The target was a class E sortase from Actinomadura.

Target sequence: MQLRQLLAGAAAGVLGWAGLAAPVDAAAAPALAASVTARPGPGARARQRVELIIPRLRLDGRVREGVSESNLKRGVGHYPGTARPGQVGNAVFLGHRTTGAAPFGDLEELTRDDPVVLVSGNRRYVYRVTGTKIILPGDRRVLAPVPMEPGRAATEGWVTLVTCYPRGFDSHRFVVFAHLDH

Starting nanobody, numbered sequentially along the chain: QVQLVESGGGLAKPGGSLRLSCVATGTIHRAIFMGWYRQAPGKDRELVAEITFGRNTNYADSVKGRFTISRDDAKNAVYLQMSDLKSEDTAVYYCNIEDAYITRPSVDLYEYWGQGTRVTVSS

Folding the sequences together gives this model.
Amino acid sequence: MQLRQLLAGAAAGVLGWAGLAAPVDAAAAPALAASVTARPGPGARARQRVELIIPRLRLDGRVREGVSESNLKRGVGHYPGTARPGQVGNAVFLGHRTTGAAPFGDLEELTRDDPVVLVSGNRRYVYRVTGTKIILPGDRRVLAPVPMEPGRAATEGWVTLVTCYPRGFDSHRFVVFAHLDH
Amino acid sequence: QVQLVESGGGLAKPGGSLRLSCVATGTIHRAIFMGWYRQAPGKDRELVAEITFGRNTNYADSVKGRFTISRDDAKNAVYLQMSDLKSEDTAVYYCNIEDAYITRPSVDLYEYWGQGTRVTVSS
Repeated sequence: MQLRQLLAGAAAGVLGWAGLAAPVDAAAAPALAASVTARPGPGARARQRVELIIPRLRLDGRVREGVSESNLKRGVGHYPGTARPGQVGNAVFLGHRTTGAAPFGDLEELTRDDPVVLVSGNRRYVYRVTGTKIILPGDRRVLAPVPMEPGRAATEGWVTLVTCYPRGFDSHRFVVFAHLDH
Repeated sequence: QVQLVESGGGLAKPGGSLRLSCVATGTIHRAIFMGWYRQAPGKDRELVAEITFGRNTNYADSVKGRFTISRDDAKNAVYLQMSDLKSEDTAVYYCNIEDAYITRPSVDLYEYWGQGTRVTVSS
């Protein structure tokens, strides 16, 4: 199952996440999060651990930065260049449906208003599911700062969860969108 | 009604140890977080340690290497082993559990707090 080829389409997804994708998501507005939190220095950020908890799915797993096959075998990967937990913009996470740890095996069970919780450092961020969509693997709109709306500037935080669809195939992607709850 | 019953606080000398315990009475469905916070006089409450359902832990920098959190889901309990205690650890320690109640129409999150147990570290 070639989940990591979802959006880049090009094999550049293997290397493109390695920080070379200098994201131009200038629409991400860090002002509120930066002004409210005592942001640590660069070294402390390098150790920031991210965890994804989705109660309906019984999912509680570490999020690894990048969508390499080794990361996705172990669990959930954060798509490089997309927003970080709690930030304005779209934080995109990939997970296998049937391969390896398969953290998103039952992603279809999520319904509107289900909590999707991200933990980053000492902060808990609760997102609420707003909807789902089935897309083709090359549909890059899912990476936009407002999911599926690439011309729109983000003013709020989003999470997008992506897995293969249907179960046992990789012809499509099942996508869940969630909006930051306060 | 869920109540969190804390024990194990008290007086310790610098370099000493204490073990805090917190047991929930009533029904806990799925505790997605269990943890300990503390509040010293005149200061804001701060996270000391937390442990998730998946057993991932998070510690305040000031206690890393000295404190260890653990949980026992069969007893709905969370523990804090405190070693190498310092005067700066003096505070009221509060147990926290966040429970997720999963039903067909919704997933409800409930947050519970203990009444606090005092820890005093002085020579």

Every structure was computed, and every binding outcome was inferred from those structures rather than measured.

## Mutant 1: positions 106 and 107

Mutating the binder's CDR3 from S to R at position 106 and V to N at position 107 was predicted to stabilize the complex. S106 had only grazed target R56, whereas R106 hydrogen-bonded to it through its backbone. V107 had rested against target P55, R56 and P115; N107 instead packed against D113 and D114 and formed backbone-mediated hydrogen bonds with R112, D113 and R128. An amide plausibly suited this polar patch, although neither mutation was tested alone. This mutant became the baseline.

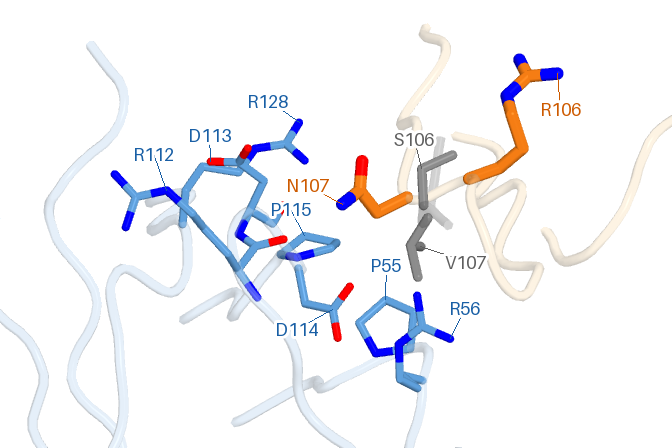
S to R at position 106 and V to N at position 107 near target R56, D113 and R128, with old side chains gray, new ones orange and target residues blue. Throughout, dashed lines are the polar contacts of just the one model drawn; some don't hold up in repeat predictions, and the text doesn't count them.

## Mutant 2: positions 53 and 109

F to L at position 53 (CDR2), with L to M at position 109 (CDR3), was predicted to impair binding severely. L53 made a backbone hydrogen bond to target D60, which F53 had only brushed. M109 kept the leucine's contact with target P115 but lost V126. These modest changes hardly explained so large a penalty.

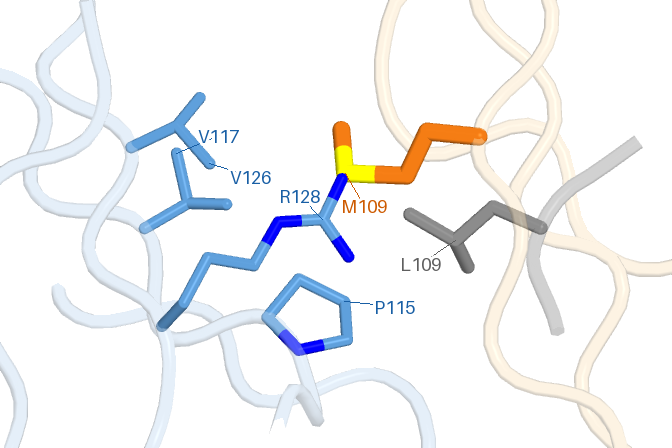
L to M at position 109, near target P115 and V126.

## Mutant 3: positions 30 and 104

The combination of R to K at position 30 (CDR1) and R to S at position 104 (CDR3) was expected to hurt. R30 had hydrogen-bonded to the target's P55 backbone and packed against its R58; lysine retained only the unfavorable proximity to that positive charge. Position 104 scarcely met the target either way, but its contribution could not be separated.

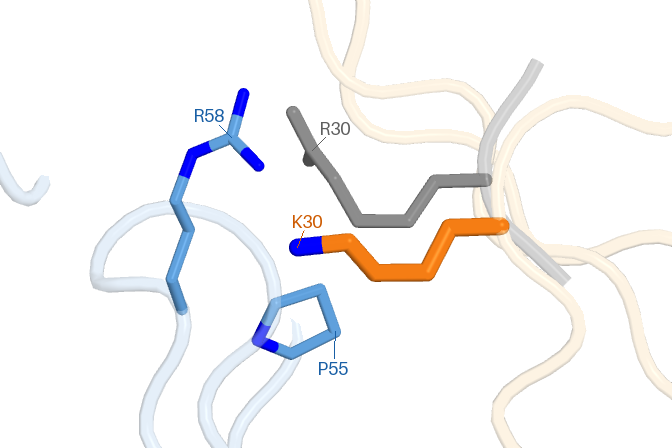
R to K at position 30, beside target P55 and R58.

## Mutant 4: position 30

R to Y at position 30 was predicted to diminish binding. Tyrosine removed the like-charge pairing and lay against target P55 and R58, but gave up the hydrogen bond to P55. Binder T52 and N96 also lost contacts with target I53 and R124, respectively. These losses may have outweighed the electrostatic relief.

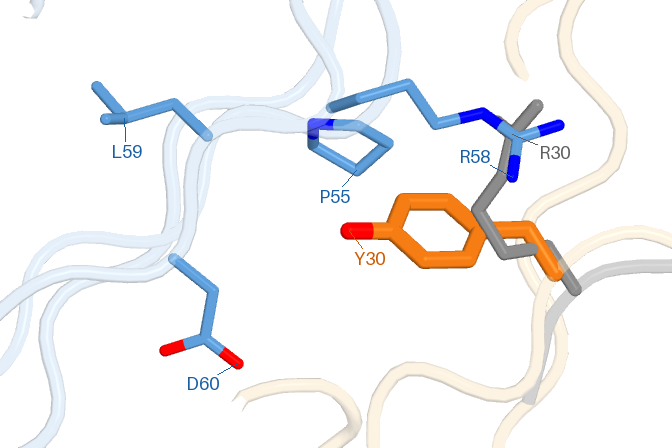
R to Y at position 30, near target P55 and R58.

## Mutant 5: position 109

On its own, L to M at position 109 was predicted to destabilize the complex. Methionine retained target P115 and V126 and added V117, so lost contacts were not the explanation; branched, less flexible leucine may simply have fitted better. The steeper decline in mutant 2 suggested a further cost from L53.

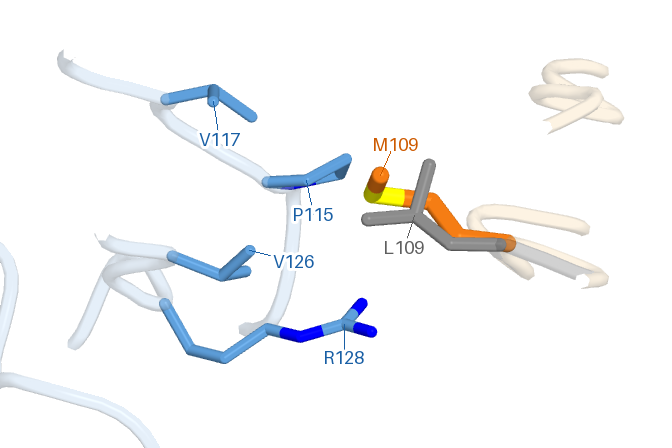
L to M at position 109, among target P115, V117 and V126.

## Mutant 6: positions 33 and 109

F to A at position 33 (CDR1), together with L to F at position 109, was expected to hurt greatly. The complex could not be modelled with confidence. F33 had covered target I53, V117, V119 and R124, a span beyond alanine's reach, and a ring at 109 may also have fitted poorly.

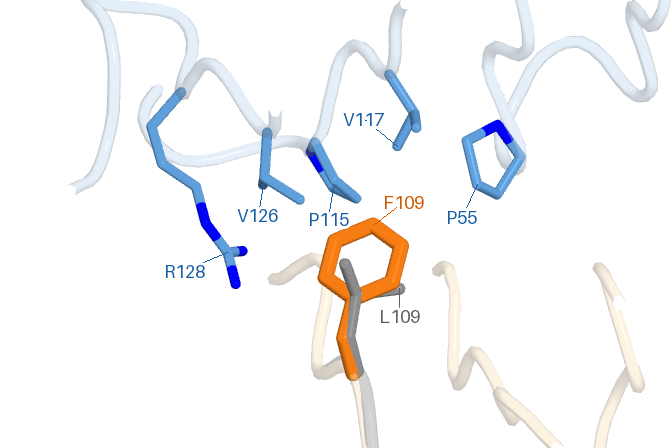
L to F at position 109, overlaid on the earlier pose near target P115 and V126.

## Mutant 7: position 98

In CDR3, E to L at position 98 was predicted to improve binding. The contacts did not explain this, since a salt bridge with target R124 gave way to marginal contact. Binder E50 also paired with R124, so a second carboxylate, costly to desolvate, may have been superfluous. L98 joined the baseline.

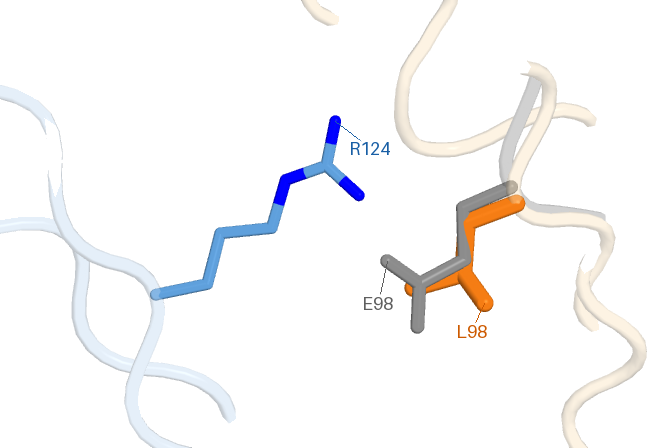
E to L at position 98, beside target R124.

## Mutant 8: positions 100 and 109

Two CDR3 mutations, A to Y at position 100 and L to Y at position 109, were predicted to destabilize the complex markedly. No reliable binding arrangement emerged. A100 had sat against target P55, and L109 against P115 and V126; either site may have lacked room for tyrosine.

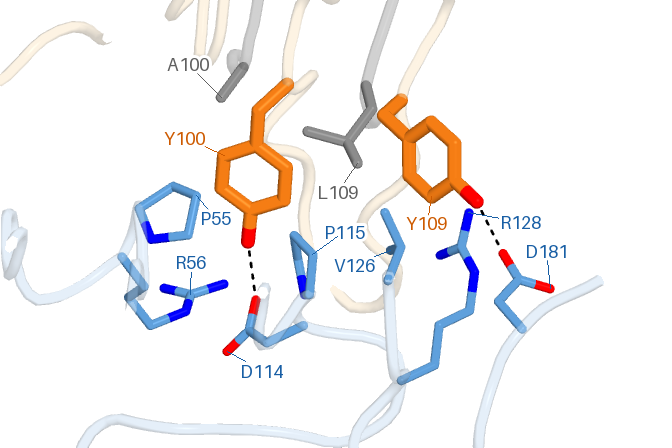
A to Y at position 100 and L to Y at position 109, with target P55, P115 and V126.

## Mutant 9: positions 58 and 106

N to L at position 58 (CDR2) and R to L at position 106 were together predicted to diminish binding sharply. Binder N58 had hydrogen-bonded to the target's G121 backbone, whereas leucine merely leaned on N122. L106 lost the backbone hydrogen bond to target R56. Either loss could have been responsible.

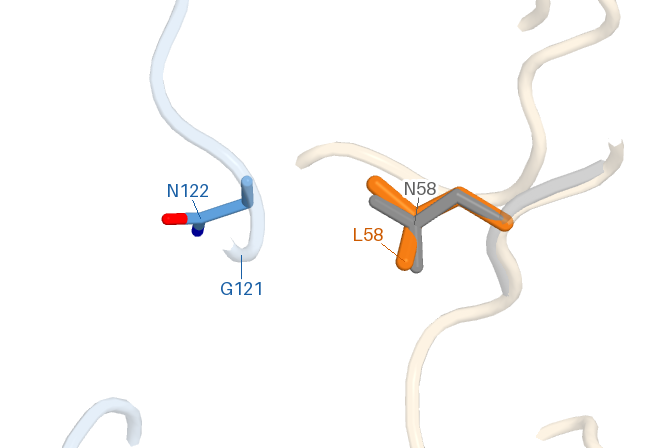
N to L at position 58 near target G121 and N122, with the old binder overlaid on the new pose.

## Mutant 10: position 52

T to R at position 52 (CDR2) was predicted to leave binding essentially unchanged. Arginine kept contact with target I53 and replaced a hydrogen bond to D60 with salt bridges to E51 and D60. However, binder F33 and F53 lost packing, perhaps cancelling the gain. The baseline retained T52.

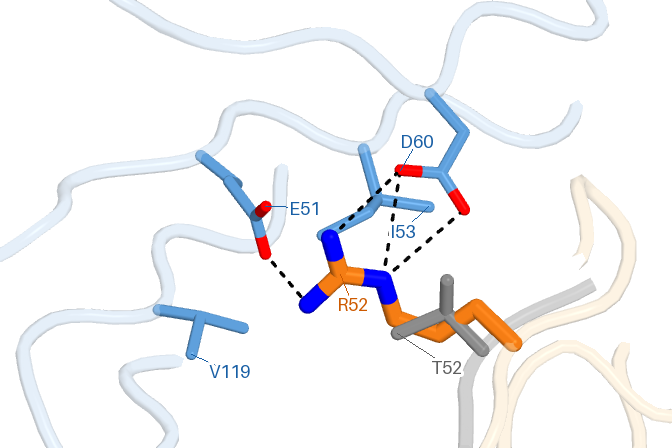
T to R at position 52, near target E51, I53 and D60.

## Mutant 11: position 50

E to L at position 50 (CDR2) was predicted to impair binding heavily. The salt bridge to target R124 disappeared, and leucine only skimmed V119 and R124. With binder E98 already replaced, this probably deprived R124 of its main countercharge.

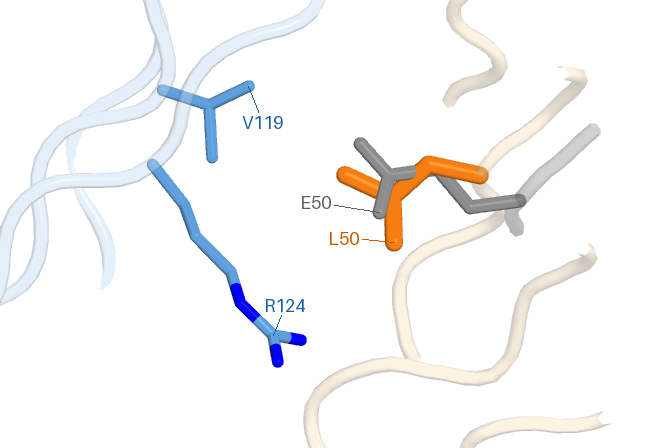
E to L at position 50, near target V119 and R124.

## Mutant 12: positions 52 and 54

T to R at position 52, now with G to T at position 54 (CDR2), was predicted to boost binding. R52 again bridged target E51 and D60. Where G54 had offered D60 only a backbone hydrogen bond, T54 both bonded to it and packed against it, although binder N56 lost target E51 and binder I32 lost target I53. Since R52 alone was neutral, T54 appeared to supply the advantage, at least alongside arginine. Both entered the baseline.

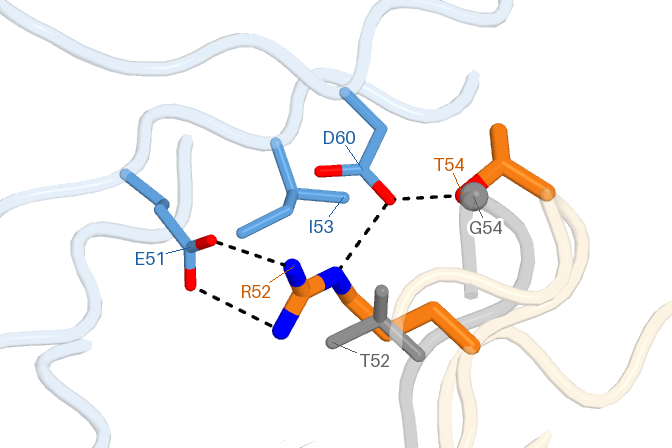
T to R at position 52 and G to T at position 54, with target E51, I53 and D60.

## Mutant 13: positions 107 and 109

N to D at position 107, with L to T at position 109, was expected to hurt substantially. The binder shifted, and neither residue kept a stable target contact. Aspartate may have been repelled by target D113 and D114, while threonine was probably too small to cover P115, V126 and R128 as leucine had.

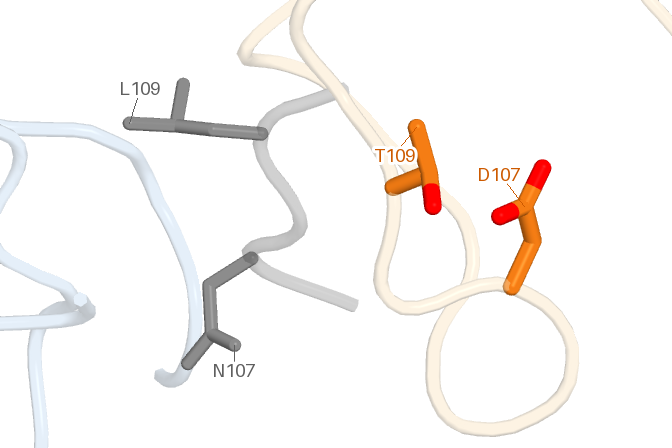
N to D at position 107 and L to T at position 109, with the old binder overlaid on the new pose.

## Mutant 14: position 30

R to G at position 30 was expected to make little difference. In this baseline, R30 no longer hydrogen-bonded to target P55, which might explain why it had become dispensable. Glycine shed both packing and charge repulsion at target R58, possibly an even trade. R30 was kept.

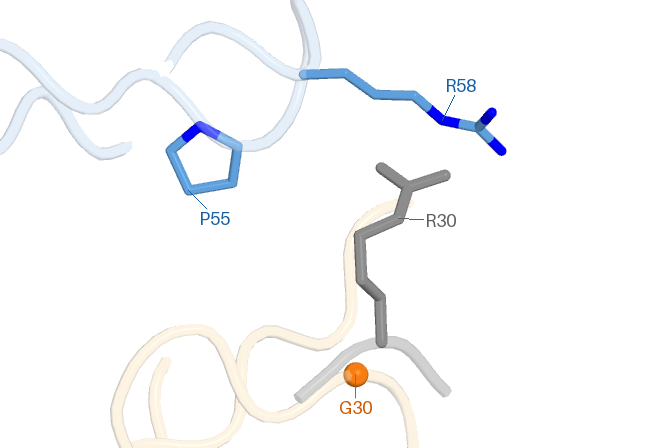
R to G at position 30, near target P55 and R58.

## Mutant 15: positions 33 and 107

F to M at position 33 and N to I at position 107 were jointly predicted to destabilize the complex considerably. M33 lost target V117. I107 kept the backbone bond to target R128 but left R112, D113 and D114 for P55, R56 and P115, much like the original valine. Binder I32, A100 and I102 also lost packing there, suggesting crowding, though neither mutation was isolated.

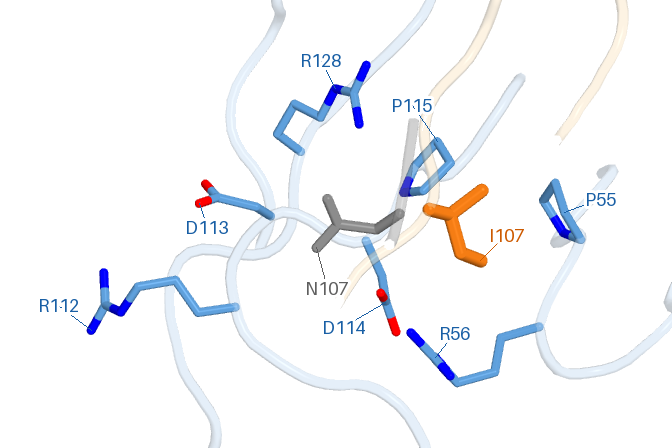
N to I at position 107, among target P55, R56, P115 and R128.

## Preferences of the target

The best design was mutant 12, carrying R52, T54, L98, R106 and N107. It was predicted to bind far better than the starting nanobody, with a confidently modelled interface.

Final sequence: QVQLVESGGGLAKPGGSLRLSCVATGTIHRAIFMGWYRQAPGKDRELVAEIRFTRNTNYADSVKGRFTISRDDAKNAVYLQMSDLKSEDTAVYYCNILDAYITRPRNDLYEYWGQGTRVTVSS

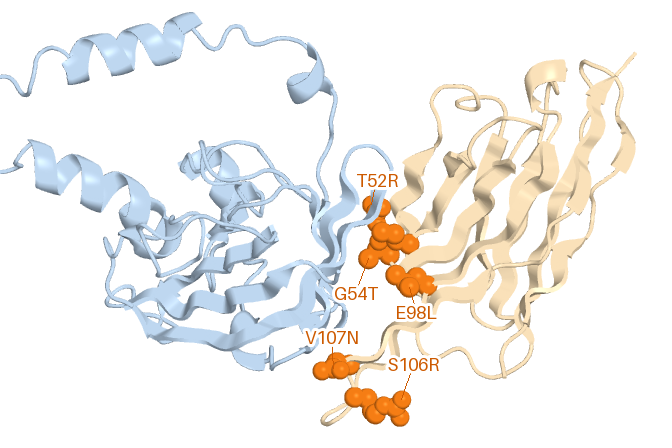
The final complex, with the target pale blue, the binder pale orange and side chains differing from the start as orange spheres.

The predictions favored a hydrophobic core with polar flanks. Binder F33 covered target I53, V117 and V119, while L109 covered P115 and V126. Target R124 called for an acid at binder position 50, with leucine preferred at 98. The target's acidic E51 and D60 suited R52 combined with a hydroxyl at 54, and its R112–D114 stretch suited a neutral amide at 107.

The predictions disfavored removing the charge at 50, methionine at 109 and, while R30 held its hydrogen bond, tyrosine at 30. On the weaker evidence of paired mutations, they also argued against shrinking F33, enlarging A100, replacing F53, N58 or R106 with leucine, placing aromatic or small polar residues at 109, and making 107 acidic or hydrophobic.